Researcher: The target is bacterial large ribosomal subunit protein uL11: MSGKDTVRMTLELEAGNASVAELGKMLGQVGLNIREVKRAYDEATASQRGDIVPVVVTVEPDRSYRLRYKTPPTAFLIRKALGRKGSDRPGHEAAGELDQRRLREIAQRKLPDLNTSDVEAAMRMIAGTARSMGVTIAPT

The starting binder is a nanobody: QLQLVESGGGLVQAGGSMRLSCAASGSVEIISDGWHRQAPGKQRELVAAINGDRPYYDDSVKGRFTISRDNTKNTVYLQMNSLKVEDTAVYYCARFPRDLGRGAYWGQGTQVTVSS

The two are predicted to dock like this:
């Protein structure tokens, strides 16, 4: 009955080593082969170890599926640029400052997921996310 | 949908250099380009990969190998310098599409032999 609709979800997974538990939790409800999905994800993201690489999973009513990879979340990249000084609680490391060089690096990394090839526009978007996290942007 | 053409392998003396190329034709969005290698009796291992402009290297080749991409030719390169006998392997180009429902594209492999 409920299998009549296309299901789409985004999973934020560790590149090169997707959590079996997370995959089982999120995809077990739609009946996908967890081992197959993990193998596909891990092979595709092996070169990005150290990062979180989201994947969009689209499942059709007949249980066929597609995986589509995204760039690491902006918040993750901002925290990584600030050095991740031992905080395990997102939002509590927000008292940092992001310089223009690092802002540009993050923007360049995110470009494949943005509707622009303009790095300056991307930098403005990243800066907005940083400010929403309480991170200040260093002057030019 | 994606056809790969590898080139550049062969025999080289230890300390030498070699450049591998992997050209692709077709229009598939790629999230990662890379080189893997498989030595006799060993499992295939990642050597180097590039995601956009960001390279990644296995520790065993850092400082000696350089991966690069020429987007106008849809070609990825592996420049291998200061080659060692332990670099001897079959080298495979691997290209991973954004839509992985179809799987990755692998080259046929090219032999690299480093003699002492």
């Amino acid at each position: 009955m409920s299998g009549k609709d296309t299901v789409r979800m985004t999973l934020e997974l560790e590149a090169g080593n997707a959590s079996v538990a997370e995959l089982g939790k999120m995809l077990g409800q739609v009946g996908l082969n967890i081992r197959e999905v993990k193998r596909a994800y891990d092979e595709a993201t092996a070169s990005q170890r150290g990062d979180i690489v989201p994947v969009v999973v689209t499942v059709e009513p007949d249980r066929s599926y597609r995986l589509r990879y995204k760039t690491p979340p902006t918040a993750f990249l901002i925290r990584k640029a600030l050095g991740r000084k031992g905080s395990d609680r997102p939002g509590h490391e927000a008292a940092g400052e992001l310089d223009q060089r690092r802002l540009r690096e993050i923007a360049q990394r995110k470009l494949p997921d943005l509707n622009t090839s303009d790095v300056e526009a991307a930098m403005r978007m990243i800066a907005g996310t940083a400010r929403s996290m309480g991170v200040t942007i260093a002057p030019t | 949908q994606l056809q790969l053409v590898e080139s550049g392998g062969g025999l080289v003396q230890a300390g030498g250099s070699m450049r591998l190329s992997c050209a692709a034709s077709g229009s598939v969005e790629i999230i990662s380009d890379g080189w893997h290698r498989q030595a006799p009796g060993k499992q295939r291992e990642l050597v180097a990969a590039i995601n956009g402009d960001r390279p990644y290297y296995d520790d065993s080749v850092k400082g000696r190998f350089t991966i690069s991409r020429d987007n106008t030719k849809n070609t990825v390169y592996l420049q291998m310098n200061s080659l060692k006998v332990e670099d001897t392997a079959v080298y495979y180009c691997a290209r991973f599409p954004r839509d992985l429902g179809r799987g990755a594209y692998w080259g046929q492999g090219t032999q690299v032999t480093v003699s002492s």

Where does it sit?

Modeller: Against target residues Glu43 and Ala44 on a helix, the following loop through Asp51, and a strand from Arg66 to Tyr69, with helical Arg109 and Pro112 also at the site. Numbering is sequential along each chain, with no antibody scheme. Every structure and binding outcome here is computed rather than measured.

Researcher: Does the first mutation, F96N, compromise binding relative to the start?

Modeller: No, it's a large predicted improvement and becomes the working design. In CDR3, Phe96 lies against target Glu43 and Ala44, whereas Asn96 touches only Ala44. CDR1 also reaches that alanine, with Ile31 packing against it and Ser32 hydrogen-bonding to its backbone. The gain may reflect better seating on the helix.

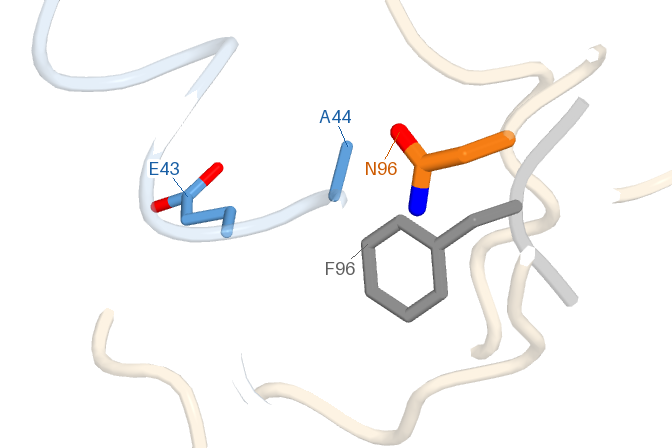
F96N beside target Glu43 and Ala44, with the old side chain gray, the new one orange and target residues blue. The close-ups each come from a single predicted structure, whose polar contacts are dashed; only those that persist from model to model count as bonds in the text.

Researcher: Would you keep or drop a variant with S32I, N51H and R54Y?

Modeller: Drop it; predicted binding suffers badly. Beforehand, binder Ser32 bonds to target Ala44, while in CDR2, Asn51 meets target Ser47 and Gln48, and Arg54 forms a salt bridge with target Asp51. The variant cannot be placed reliably, and no single mutation can be blamed.

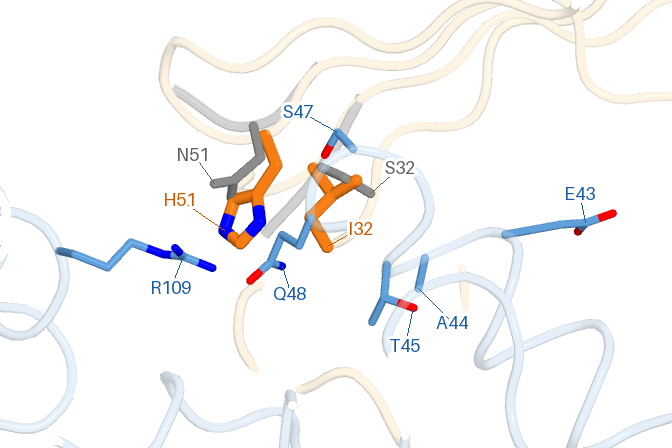
S32I and N51H near target Ala44, Ser47 and Gln48.

Researcher: Would L100Q disrupt binding?

Modeller: No, it enhances predicted binding and joins the working design. Leu100 in CDR3 only grazes target Leu67. Gln100 makes a backbone hydrogen bond with that residue and both packs against and hydrogen-bonds to target Tyr69. Glutamine probably suits tyrosine because it offers a polar tip as well as packing surface.

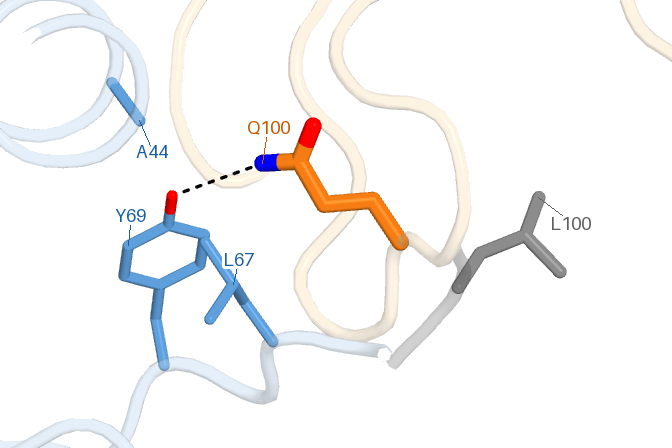
L100Q with target Ala44, Leu67 and Tyr69.

Researcher: Does N96Y compromise binding relative to the working design?

Modeller: No, it's predicted to match it, and Asn96 stays. Tyr96 retains the contact with target Ala44 and adds Glu43. Those are the partners phenylalanine had, so neither ring size nor these contacts explain why phenylalanine fares worse.

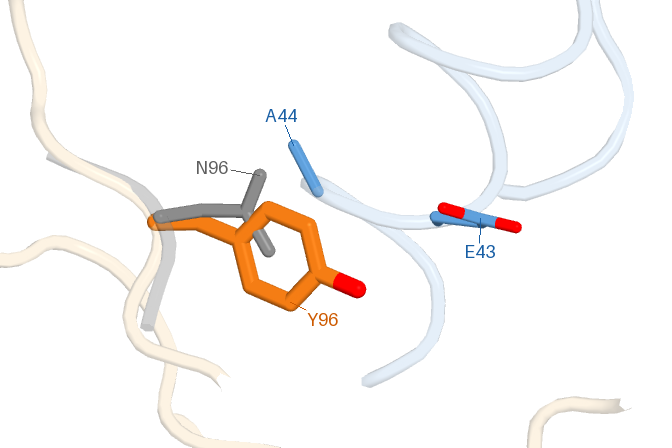
N96Y beside target Glu43 and Ala44.

Researcher: Would you keep S32N or drop it?

Modeller: Drop it; modelled binding falls sharply. Ser32 rests against target Ala44, and with asparagine no dependable binding arrangement emerges. There may be too little room beside the helix for a larger side chain.

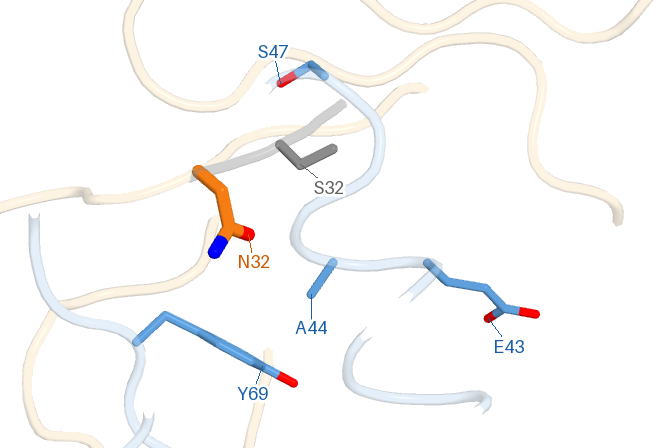
S32N with target Glu43, Ala44, Ser47 and Tyr69.

Researcher: Would E29I disrupt binding?

Modeller: Yes, severely, in the prediction. Glu29 in CDR1 only brushes target Pro112, yet isoleucine leaves the nanobody's placement uncertain. That faint contact doesn't explain the loss, though the loop may prefer a polar or acidic residue here.

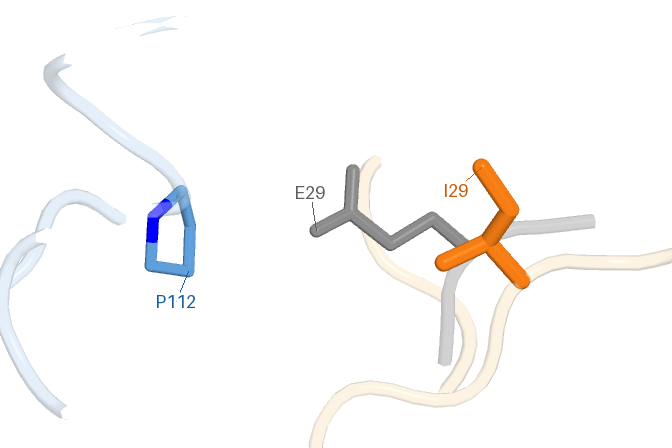
E29I near target Pro112.

Researcher: Does D99G compromise binding?

Modeller: Yes, predicted binding is far weaker. Asp99 in CDR3 forms a salt bridge with target Arg66, and the glycine variant has no reliable fit. Glycine removes the negative charge and may also loosen the loop.

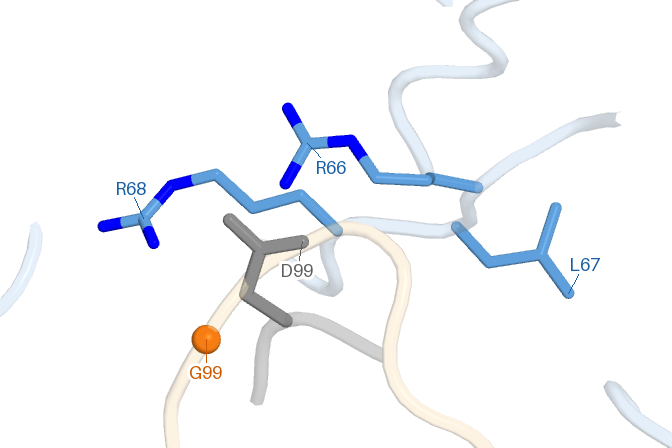
D99G beside target Arg66, Leu67 and Arg68.

Researcher: Is E29D one to keep or drop?

Modeller: Either way; expected binding doesn't shift, so the working design is unchanged this round. The shorter Asp29 loses the faint touch on target Pro112 and has no steady partner. Set beside isoleucine, this suggests that charge or polarity matters more than reach.

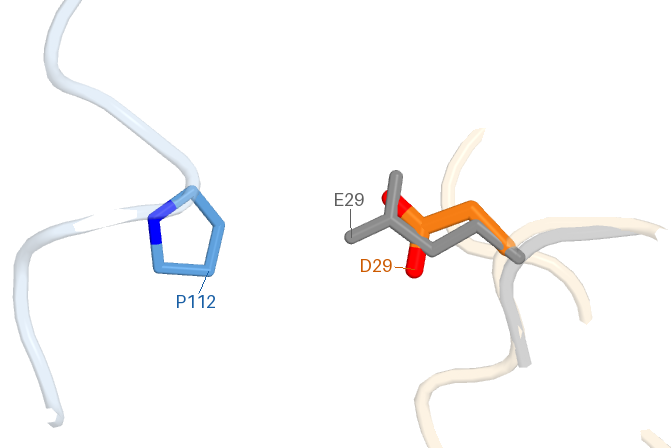
E29D near target Pro112.

Researcher: Would Y56S disrupt binding?

Modeller: Yes, the predicted disruption is large. Tyr56 in CDR2 lies across Ala46, Ser47 and Arg49 of the target loop, and with serine the complex is poorly defined. Serine retains a hydroxyl but presumably cannot replace the ring's broad packing surface.

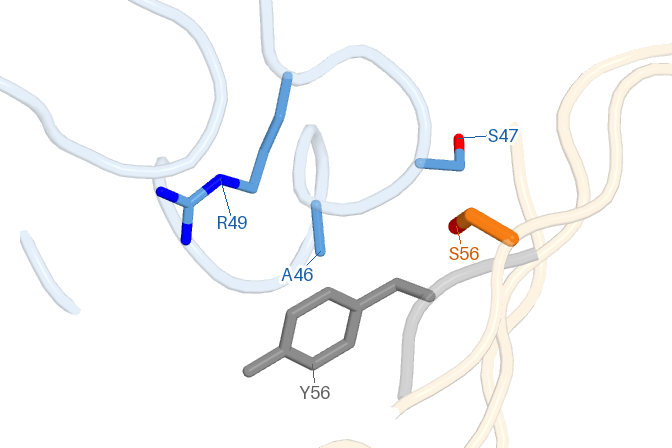
Y56S with target Ala46, Ser47 and Arg49.

Researcher: Do A49S, D99Y and Q100I together compromise binding?

Modeller: Yes, modelled binding is much worse, and the nanobody sits differently. In CDR2, Ala49 skims target Ser47, whereas Ser49 hydrogen-bonds to the backbone of target Glu43. Tyr99 leans on target Arg66 without the salt bridge. Ile100 pairs its backbone with target Tyr65, replacing glutamine's bonds to Leu67 and Tyr69. Losing those polar links to the strand may be costly, but the mutations' effects can't be separated.

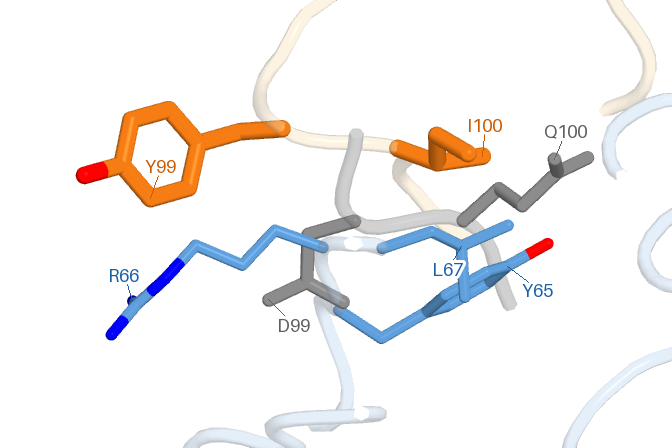
Q100I and D99Y with target Tyr65, Arg66 and Leu67.

Researcher: Would you keep N96I or drop it?

Modeller: Either would do; predicted binding is about level, and Asn96 remains. Isoleucine touches target Ala44 as asparagine does, so the amide appears unnecessary for this contact.

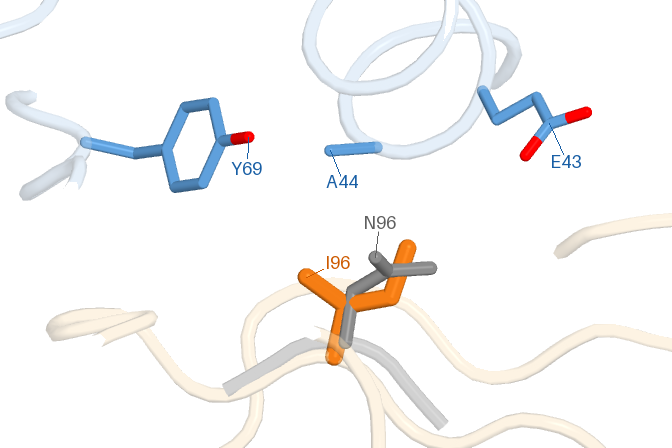
N96I with target Glu43, Ala44 and Tyr69.

Researcher: Would S32E disrupt binding?

Modeller: Yes, computed binding drops steeply. Ser32's contact with target Ala44 gives way to an uncertain placement. Glutamate could be repelled by target Glu43, but neutral asparagine also fares badly, making crowding the simpler inference.

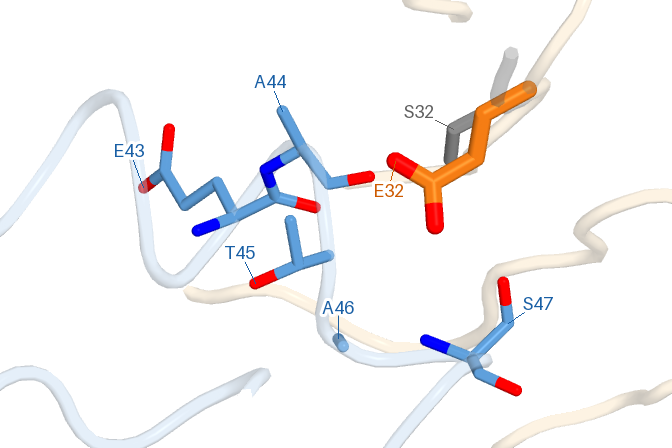
S32E beside target residues Glu43 through Ser47.

Researcher: Does D99S compromise binding?

Modeller: Yes, heavily, according to the prediction. Ser99 loses the salt bridge and only skims target Tyr65 and Arg66. The nanobody shifts, and its Asn51 leaves target Ser47 and Gln48 for Ala44. Together with the glycine result, this suggests that the charge pair holds the binder in position.

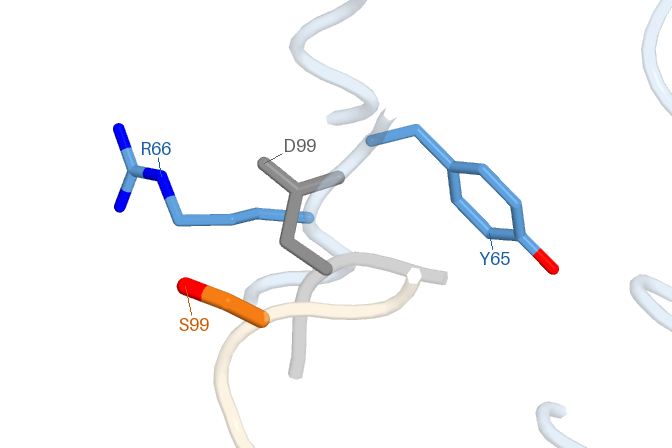
D99S near target Tyr65 and Arg66.

Researcher: Would you keep or drop N51H on its own?

Modeller: Drop it; predicted binding suffers greatly. Like asparagine, His51 makes a backbone hydrogen bond to target Ser47 and rests against Gln48. Binder Ser32 loses its contact with target Ala44, but that also happens in neutral rounds, so the contacts leave this result unexplained.

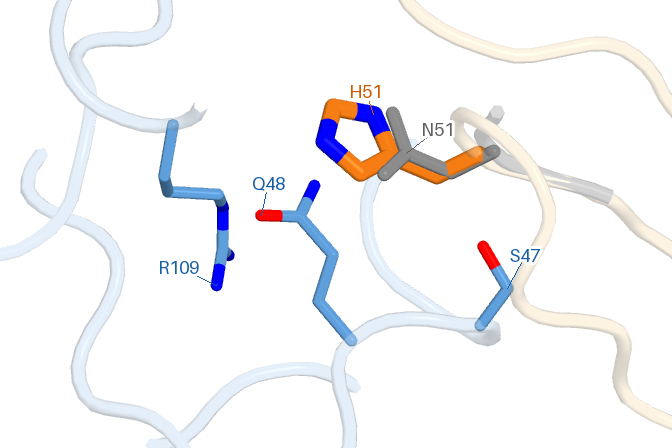
N51H with target Ser47, Gln48 and Arg109.

Researcher: Would E29D, P55T and A104P together disrupt binding?

Modeller: No, they enhance modelled binding, and all three enter the working design. Asp29 gives up the light touch on target Pro112, Thr55 in CDR2 grazes target Ser47 as proline did, and CDR3 position 104 has no steady partner before or after. Binder Ile31 regains target Ala44. Proline restricts the backbone, so removing one and adding another may reshape the loops, but no mutation can be credited alone.

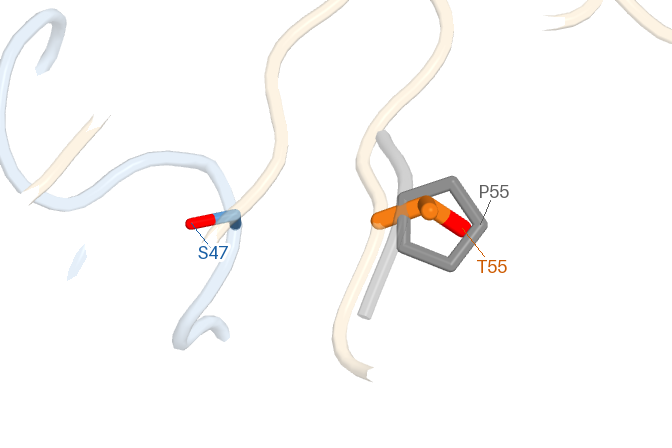
P55T near target Ser47.

Researcher: Do I31L, T55S and R98L compromise binding?

Modeller: Yes, predicted binding is weaker, so they are left out. Leu31 retains isoleucine's contacts with target Ala44 and Tyr69, and Ser55 still skims target Ser47. In CDR3, Leu98 preserves backbone pairing with target Tyr69 but loses arginine's additional hydrogen bond to that backbone and its packing against Pro112. That may contribute, even though binder Arg54 gains a salt bridge to target Asp51, but the cause isn't isolated.

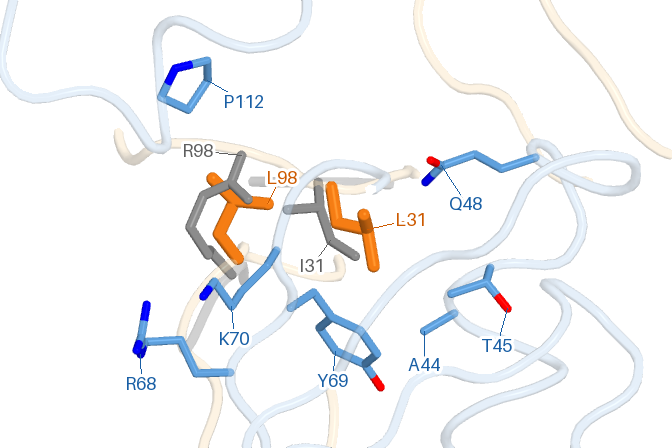
R98L and I31L with target Ala44, Tyr69 and Pro112.

Researcher: Would you keep A49R or drop it?

Modeller: Drop it; expected binding is far poorer. Binder Ala49 lightly touches target Ser47, and arginine yields no trustworthy complex. A long, charged side chain probably doesn't fit there.

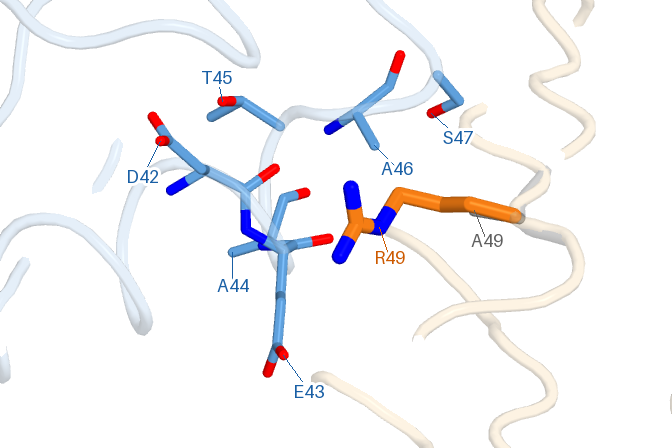
A49R beside target residues Asp42 through Ser47.

Researcher: Would P97F disrupt binding?

Modeller: No, predicted binding looks undisturbed, and Pro97 stays. Either residue at this CDR3 position only brushes target Tyr69. Binder Arg102 gains contacts with target Glu36 and Tyr65, while binder Asn51 and Gln100 lose some packing, so the changes may offset each other.

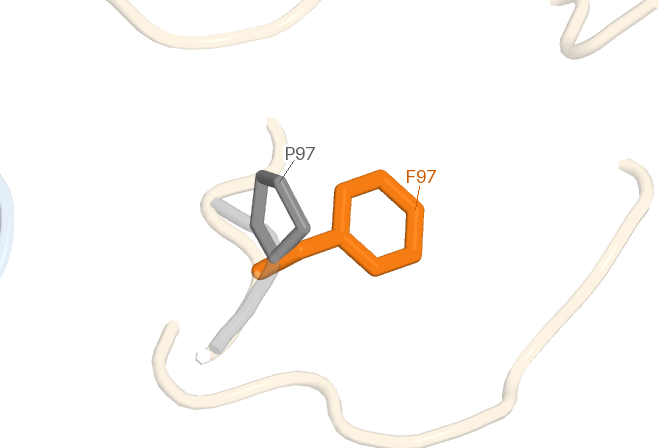
P97F in the binder, with no target residue close enough to be drawn.

Researcher: Which design ranks best overall?

Modeller: The one carrying E29D, P55T, F96N, L100Q and A104P. It has a confidently modelled interface and is predicted to bind far better than the start: QLQLVESGGGLVQAGGSMRLSCAASGSVDIISDGWHRQAPGKQRELVAAINGDRTYYDDSVKGRFTISRDNTKNTVYLQMNSLKVEDTAVYYCARNPRDQGRGPYWGQGTQVTVSS

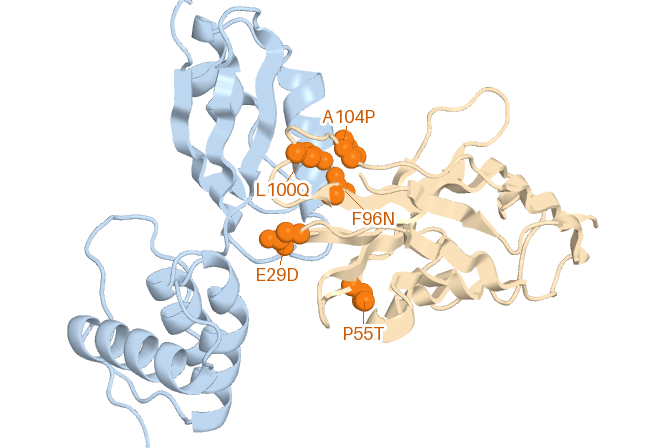
The whole final complex, with the target pale blue, the binder pale orange and side chains that differ from the start as orange spheres.

Researcher: What does this target want from a binder?

Modeller: Along the target strand, the predictions favor a CDR3 that combines backbone pairing with polar side chains: Asp99 for target Arg66, Gln100 for target Leu67 and Tyr69 and, less certainly, Arg98 for target Tyr69 and Pro112. On the target loop, they favor the binder's broad Tyr56 ring, and Asn51 over histidine. At target Ala44, they favor a small Ser32, with binder Ile31 packing alongside and asparagine, tyrosine or isoleucine at 96.

They argue against enlarging binder positions 32 or 49, removing the acid at 99 or the ring at 56, and placing phenylalanine at 96. At 29 they favor either acidic residue over isoleucine, even though that position makes almost no contact with the target.